Q: Which surface of the target, a YCII-related domain-containing protein, does this nanobody cover?

Target sequence: MYFLLFYDYIENVVDKRTPYREAHLALVNEYLEQGEIQLAGAFADPVDGAVLVFKTENKEHIEEFVRQDPYVQNGLVTKWRIREWRVVTGK

Starting nanobody: EVQLVESGGGLVQAGESLRLSCAASGSIANYNVLGWYRQPPGKQREGVAAIYGGGSLNYAESVKGRFAISKANAKNTVYLQMNSLRPEDTAVYYCKVLIGIDNYWGQGTQVTVSS

A model of the two together, with the target as the first chain:
């Protein structure tokens, strides 16, 4: 199944994320190498949120990612939500 | 610093089982991800199974239902139980641990499955 994980970021996240960005990207890359994260990126103009595309059988894997994410742990994410995504094309 | 050493590989017939072990020389208690990867002959290394820091498990589709990842905290060791082996499972198997930004890899153990 496919899911979208949405993050809403604090103001000035580009500056504030600097101490945590390397660890965040290491975690994302591990989930990508294990085949769960398919794509991840921040919105542009403004950089006020992100979408991470998950392919997984279990929504709990996404919730565990969120709990481990340095961006969440350090208050850079003001809100997050998970939506199941019915993919029509591009798989 | 963590060092990882895999063992338990070998030559087996299709349908047989193997259990791989990955002994760690330093603590892995604070891991973000414990994983097994494999590199088939002439192909890129691919993820096989993982334990995430909160205890949930992930498996590649090609091994789901046949392989089981586990750990023994008292022995500082990660395992991969491989059942119903197929020739396509032939590869060098590596364990990996992510802690923060640090990726620790073992040297690999060969698994060869003959038809």
């Amino acid at each position: 199944m496919y899911f979208l994980l949405f993050y809403d970021y604090i103001e000035n996240v580009v500056d504030k994320r600097t101490p945590y960005r390397e660890a965040h990207l290491a975690l994302v890359n591990e989930y990508l190498e294990q085949g769960e994260i398919q794509l991840a990126g921040a919105f542009a103009d403004p950089v006020d949120g992100a979408v991470l595309v998950f392919k997984t059988e279990n929504k709990e894997h996404i919730e565990e990612f969120v709990r481990q994410d340095p961006y969440v742990q350090n208050g850079l994410v003001t809100k997050w939500r998970i939506r199941e995504w019915r993919v029509v094309t591009g798989k | 610093e963590v060092q990882l050493v895999e063992s338990g590989g070998g030559l087996v017939q299709a349908g047989e089982s193997l259990r791989l072990s990955c002994a760690a020389s330093g603590s892995i208690a604070n891991y973000n991800v414990l994983g097994w990867y494999r590199q088939p002959p002439g192909k890129q290394r691919e993820g096989v199974a993982a334990i995430y820091g909160g205890g949930s498990l992930n498996y590649a589709e090609s091994v789901k239902g046949r392989f089981a990842i586990s750990k023994a905290n008292a022995k500082n060791t990660v395992y991969l139980q491989m059942n119903s082996l197929r020739p396509e499972d032939t590869a060098v198997y590596y364990c990996k641990v992510l802690i923060g930004i640090d990726n620790y890899w073992g040297q690999g153990t060969q698994v060869t499955v003959s038809s």

A: A mostly helical, glutamate-rich one, spanning target residues Glu22 to Gln34 and Glu60 to Gln68, plus Glu36 and Glu57 in loops. All three CDRs and part of the framework meet it. Numbering is sequential along each chain, with no antibody scheme. Every structure and binding effect here is a computational prediction, not a measurement.

Q: Taking the starting nanobody as the current lead, tell me what V33H does to affinity for the target.

A: It is predicted to lower it sharply. Val33 in CDR1 packs against the target's Glu30, and with histidine there the complex cannot be placed with confidence. A bulkier, more polar ring may not fit where the compact valine sits.

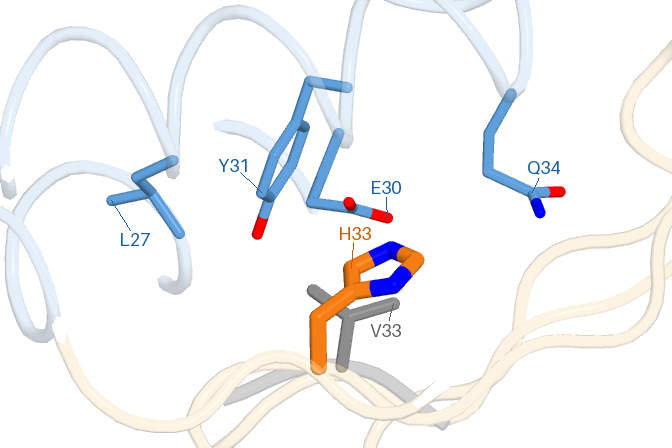
V33H near target Leu27, Glu30, Tyr31 and Gln34, with the old side chain gray, the new one orange and target residues blue. Throughout, dashed lines are the polar contacts of just the one model drawn; the description keeps to bonds found in a majority of the models.

Q: How does L98F compare with the current lead?

A: It probably underperforms it. Leu98 in CDR3 rests against the target's Ala26, Leu27 and Glu30, while the phenylalanine design has no reliable binding geometry. The mutation keeps the position hydrophobic, so the size or rigidity of the ring is the likelier problem.

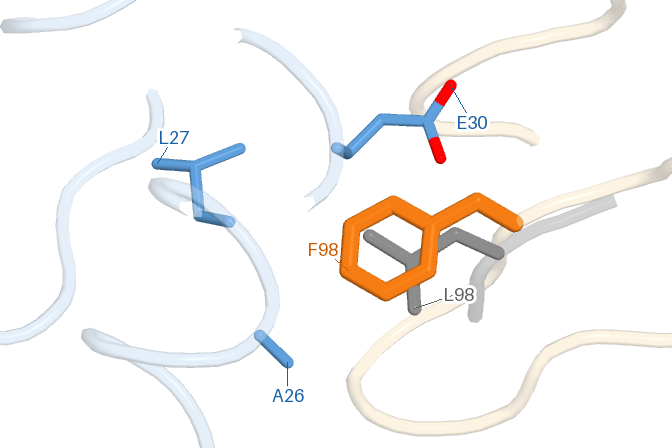
L98F beside target Ala26, Leu27 and Glu30.

Q: If I introduce A50E, does binding go down?

A: Yes, it is expected to drop steeply. Ala50 in CDR2 lies against the target's Gln34, and no dependable arrangement emerges with glutamate. The longer side chain plausibly crowds that contact, and it also brings negative charge to an already acidic surface.

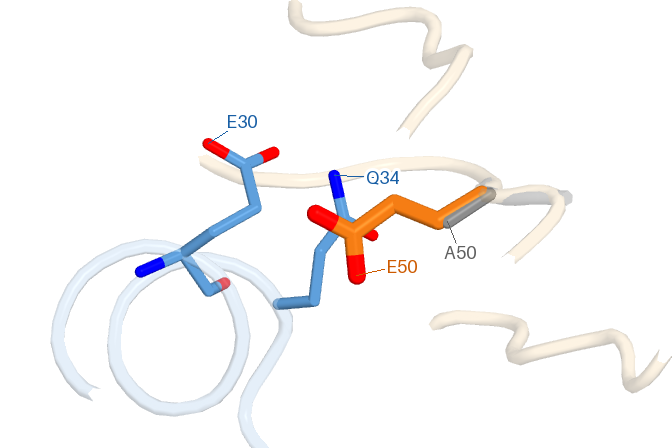
A50E laid onto the earlier design's pose, with target Glu30 and Gln34.

Q: Would L98Q be worth keeping for binding purposes?

A: No, predicted binding declines heavily. The CDR3 leucine's packing on target Ala26, Leu27 and Glu30 gives way to an uncertain complex. Glutamine is longer and more polar, and may fit this patch poorly, though there are no trustworthy new contacts to show why.

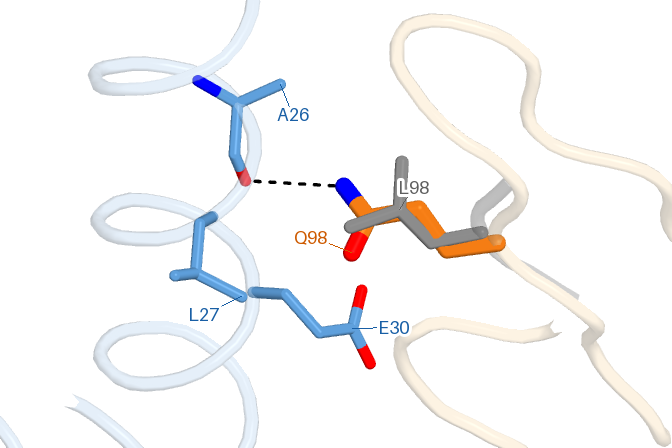
L98Q with target Ala26, Leu27 and Glu30.

Q: Is L98D an upgrade?

A: No, it is modelled as a major downgrade, again without a credible docking. Aspartate branches as leucine does, but it would put a negative charge where leucine touches the target's Glu30. Repulsion is a reasonable guess.

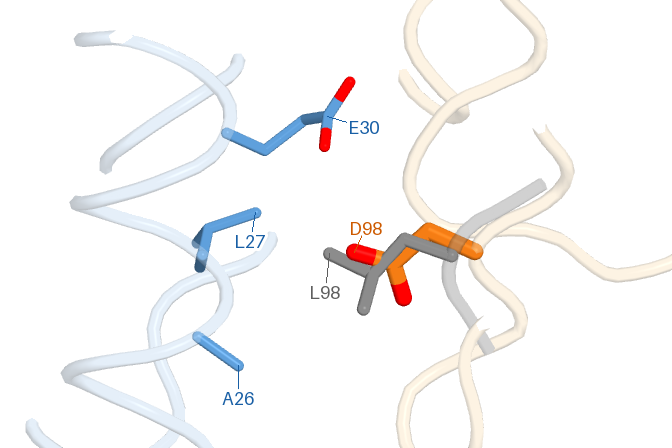
L98D laid onto the earlier design's pose, near target Ala26, Leu27 and Glu30.

Q: Is the A50H design an improvement over the current lead?

A: No, it is a predicted step backward. The close contact between binder Ala50 and target Gln34 is replaced by an unresolved interface. Histidine lacks glutamate's negative charge yet also loses ground, which suggests that room is limited here.

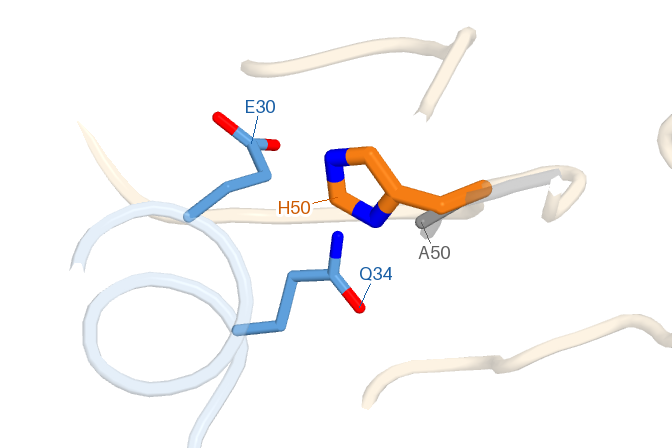
A50H beside target Glu30 and Gln34.

Q: What does G53N do to affinity?

A: It leaves predicted affinity about the same. Gly53 in CDR2 makes a backbone hydrogen bond to target Glu64, whereas asparagine hydrogen-bonds to target Arg67 and leans on Gln68. Meanwhile binder Tyr52 stops packing on Glu64, and binder Gly54 and Gly55 lose their backbone bonds to it. Gains and losses seem to cancel, so the starting design remains the current lead.

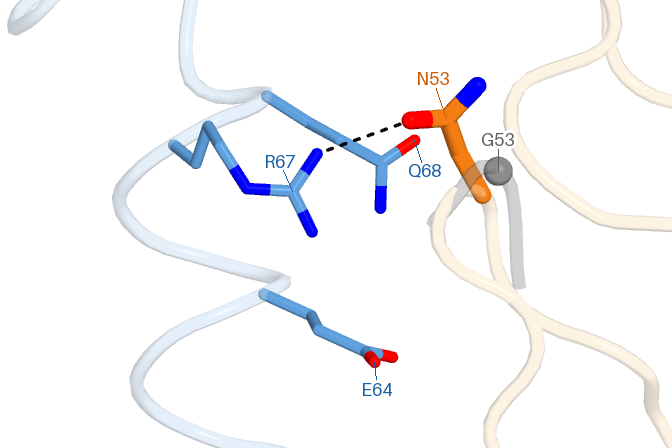
G53N with target Glu64, Arg67 and Gln68.

Q: Evaluate I101A against the current lead.

A: It probably outperforms it. Isoleucine at this CDR3 position packs on target Glu22 and Ala23, and the smaller alanine still reaches both. Nearby, framework Tyr37 gains packing on target Glu30 as binder Leu98 gives it up. Trimming the side chain may let the loop settle more comfortably against the helix. I101A is carried forward in the current lead.

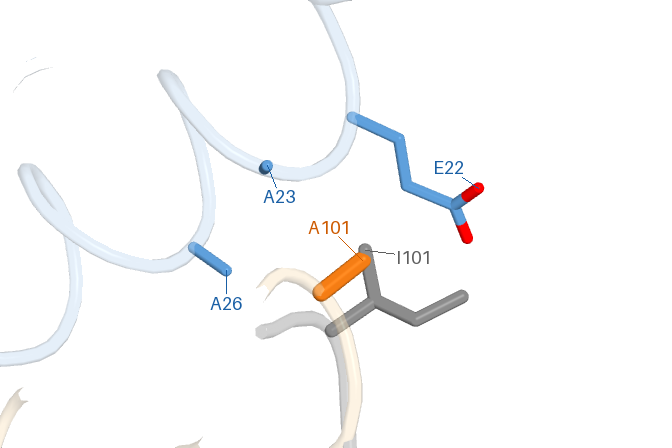
I101A beside target Glu22, Ala23 and Ala26.

Q: Does binding go down if I introduce Y52N?

A: Yes, computed binding falls a long way. In the current lead, Tyr52 in CDR2 packs against target Tyr31, Glu36, His61 and Glu64, and hydrogen-bonds to Glu36. With asparagine, the binder's placement becomes uncertain. An amide can form hydrogen bonds, but it is probably too short to bridge these residues as the ring does.

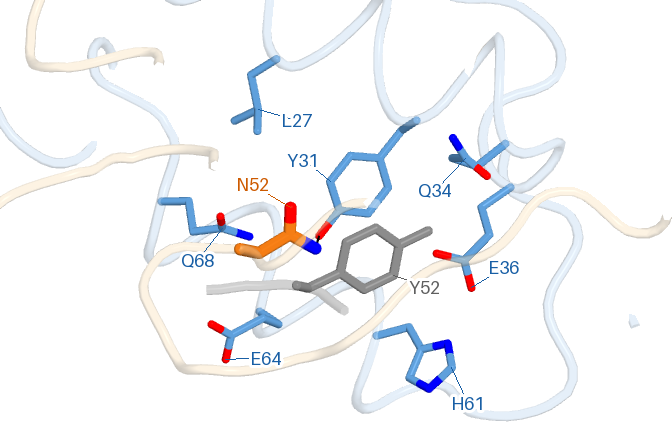
Y52N among target Tyr31, Glu36, His61 and Glu64.

Q: If N32E were adopted, would it be worth keeping?

A: No, binding is predicted to decline. Asn32 in CDR1 hydrogen-bonds to target Gln68, which glutamate only grazes. The backbone of binder Gly53 picks up a bond to Gln68, but framework Tyr37 loses one that it makes to target Glu33 in the current lead. A neutral amide, able to both donate and accept hydrogen bonds, seems the better partner here.

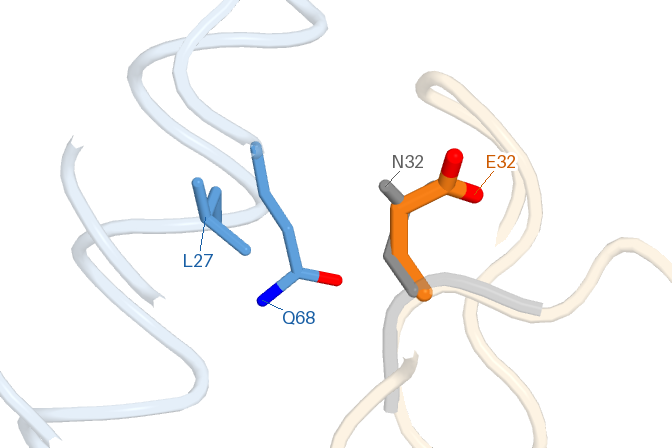
N32E with target Leu27 and Gln68.

Q: Is L57R an upgrade?

A: No, more of a sidegrade in the prediction. This CDR2 position bonds to target His61 through its backbone, with either leucine or arginine. The new charge finds no salt bridge, while binder Tyr52 loses its packing on His61 and binder Lys96 its salt bridge to target Glu33. The side chain seems to matter little, and the current lead keeps leucine.

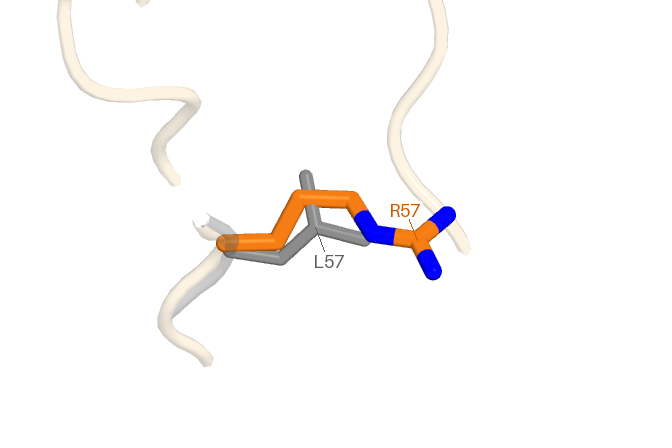
L57R, with no target residue close enough to be drawn.

Q: Does the L98N design improve on the current lead?

A: Yes, it is a predicted improvement. In the current lead, the CDR3 leucine packs on target Ala26 and Leu27; asparagine packs on Glu30 instead. Framework Tyr37 shifts its packing from Glu30 to target Gln34 and loses its hydrogen bond to target Glu33, while binder Gly53 gains a backbone bond to target Gln68.

A short, neutral amide may suit the neighborhood of Glu30 better than a ring, a longer amide or an acid. However, those alternatives were paired with Ile101 and asparagine with Ala101, so the background could also matter. L98N joins I101A in the current lead.

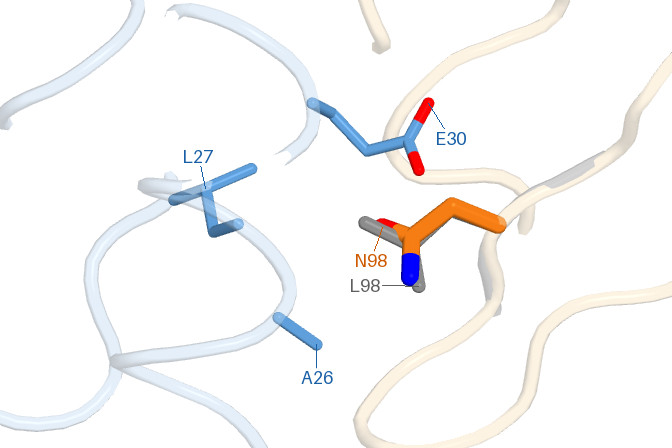
L98N beside target Ala26, Leu27 and Glu30.

Q: Tell me what G55P does to affinity.

A: It lowers it, by prediction. Gly55 in CDR2 hydrogen-bonds to target Glu64 through its backbone, but proline hardly reaches that residue. Binder Gly53 also loses its bond to target Gln68. Proline has no backbone NH to donate and restricts the loop's shape, either of which could explain the loss.

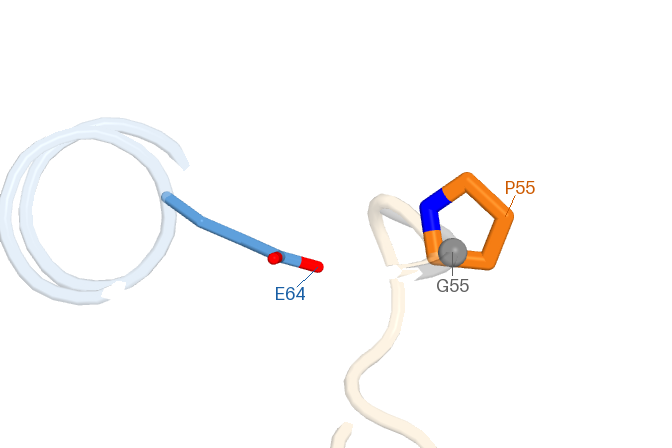
G55P next to target Glu64.

Q: How does S56Q fare against the current lead?

A: It probably does better. Ser56 in CDR2 hydrogen-bonds to target Glu64, while the longer glutamine lies against both His61 and Glu64. Binder Asn32 gains packing and a backbone bond with target Gln68. In exchange, binder Gly53 loses its bond to Gln68, and binder Tyr52 and Gly55 lose their contacts with Glu64. The broader packing may outweigh those losses. The current lead now carries S56Q along with L98N and I101A.

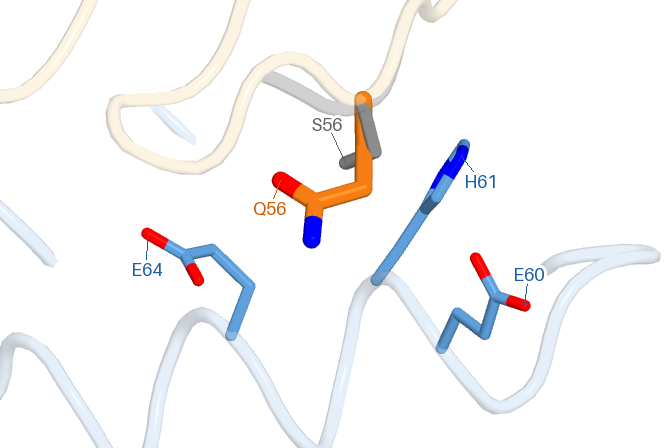
S56Q with target Glu60, His61 and Glu64.

Q: So if I introduce A50T, does binding go down?

A: Yes, the predicted drop is large. Threonine keeps the CDR2 alanine's packing on target Gln34 and even adds a hydrogen bond to it, but framework Ala49 loses its backbone bond to the same residue. All three larger replacements do worse than alanine, suggesting that a close approach matters more here than an extra polar group.

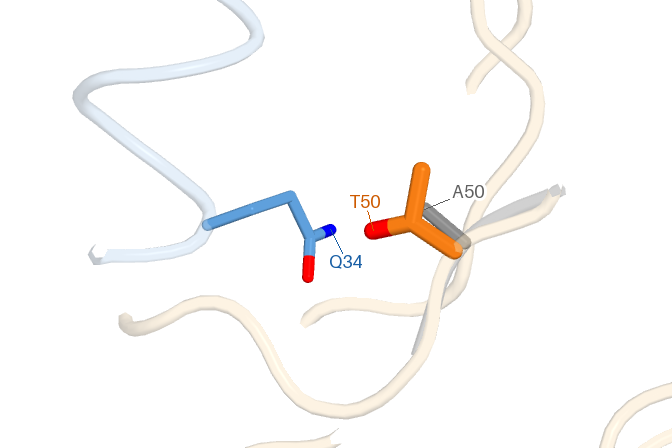
A50T against target Gln34.

Q: Would Y52W be worth adopting?

A: No, modelled binding declines severely. The CDR2 tyrosine now packs on target Tyr31, Glu36 and His61 and hydrogen-bonds to Glu36, whereas tryptophan yields no convincing complex. Being aromatic is apparently not enough: the larger ring system has a different shape and lacks tyrosine's hydroxyl.

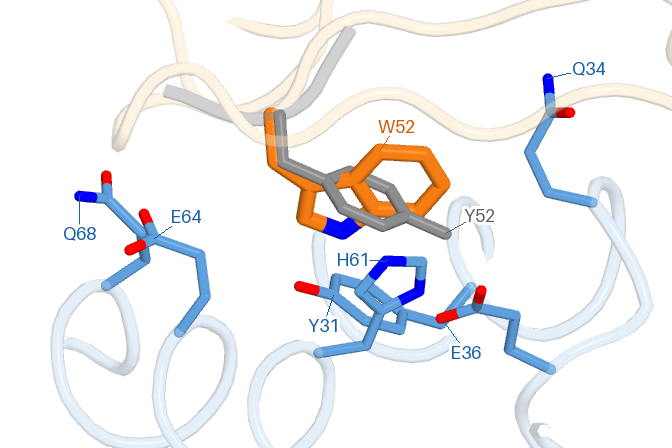
Y52W among target Tyr31, Gln34, Glu36 and His61.

Q: Is G54W an upgrade?

A: No, it is a large predicted downgrade. Gly54 in CDR2 makes a backbone hydrogen bond to target Glu64, and with tryptophan the binding mode is left in doubt. The loop may need glycine's flexibility, or may simply have no space for so much bulk against the helix.

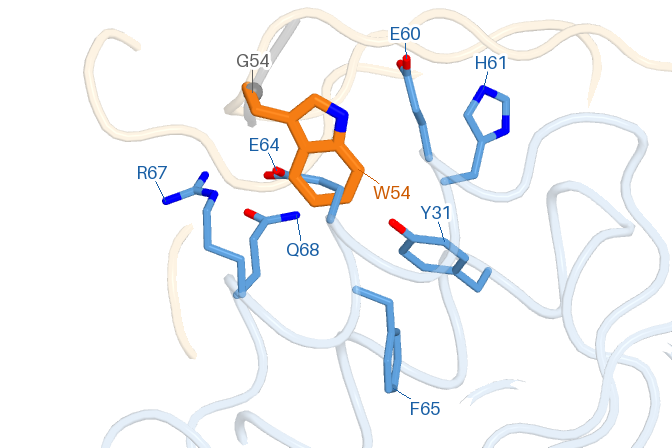
G54W laid onto the earlier design's pose, near target Tyr31, His61, Glu64 and Gln68.

Q: Is the Q56K design an improvement over the current lead?

A: No, it is computed to be a step backward. The CDR2 glutamine packs on target His61 and Glu64; lysine keeps His61 but trades Glu64 for packing and a salt bridge with target Glu60. Binder Asn32 also loses its packing on target Gln68. The new charge pair apparently does not repay what is given up.

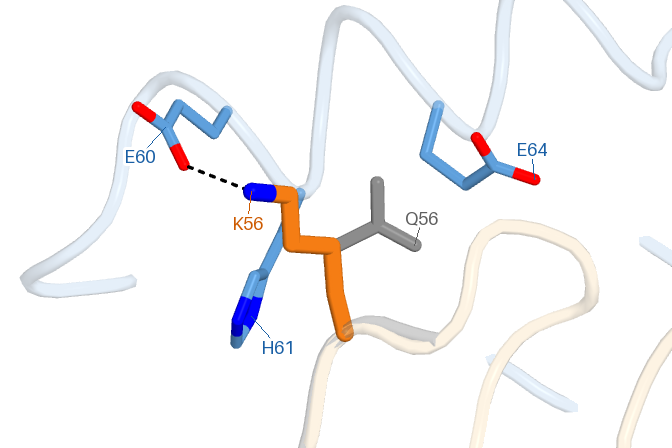
Q56K with target Glu60, His61 and Glu64.

Q: What does Y52G do to affinity for the target?

A: It is expected to lower it greatly. Glycine removes the CDR2 side chain that packs on target Tyr31, Glu36 and His61 and bonds to Glu36, and no well-defined complex remains. Together with the asparagine and tryptophan results, this suggests the site depends on tyrosine's particular shape and chemistry.

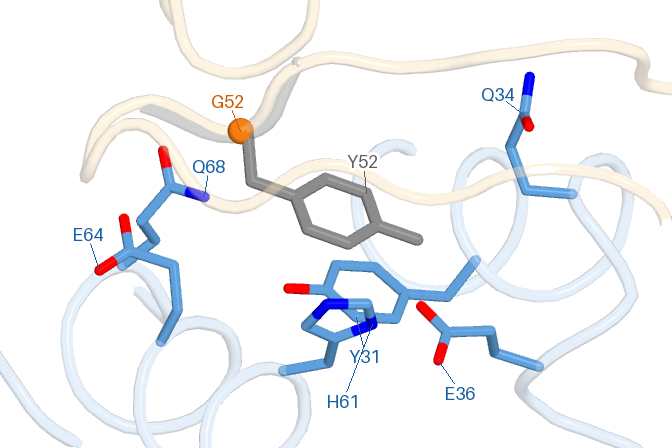
Y52G laid onto the earlier design's pose, with target Tyr31, Gln34, Glu36 and His61.

Q: Which design comes out best overall?

A: The one combining S56Q, L98N and I101A. It is predicted to bind far better than the starting nanobody, and its interface is modelled with confidence.

Final sequence: EVQLVESGGGLVQAGESLRLSCAASGSIANYNVLGWYRQPPGKQREGVAAIYGGGQLNYAESVKGRFAISKANAKNTVYLQMNSLRPEDTAVYYCKVNIGADNYWGQGTQVTVSS

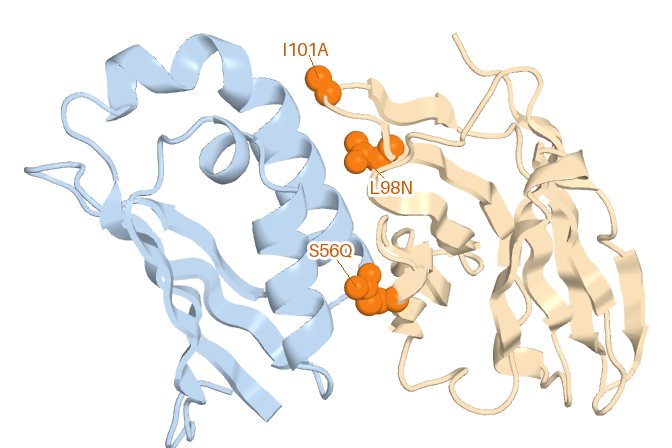
The whole final complex, with the target pale blue, the binder pale orange and the side chains that differ from the start as orange spheres.

Q: What does this target want from a binder?

A: The predictions favor a close fit built around CDR2. They call for tyrosine at binder position 52, packed among target Tyr31, Glu36 and His61, and a small alanine at 50 against target Gln34. Glycines at 54 and 55 suit the loop beside target Glu64, and glutamine at 56 spans His61 and Glu64. Positions 53 and 57 tolerate the replacements tried, without gain.

In CDR1, they favor Asn32 facing target Gln68 and a compact Val33 against target Glu30. In CDR3, they prefer a short, neutral asparagine at 98, seen only alongside the small alanine at 101. Binder Lys96 forms salt bridges with target Glu30 and Glu33, and framework Tyr37 hydrogen-bonds to Glu30 and Gln34, though neither is tested by mutation.

The predictions argue against extra bulk at binder positions 33, 50, 54 and 98, proline at 55, replacing Tyr52, and acids at 32, 50 or 98. Positive charge is no automatic gain on this acidic surface either, and a new hydrogen bond or salt bridge can come with weaker predicted binding when neighboring contacts are lost.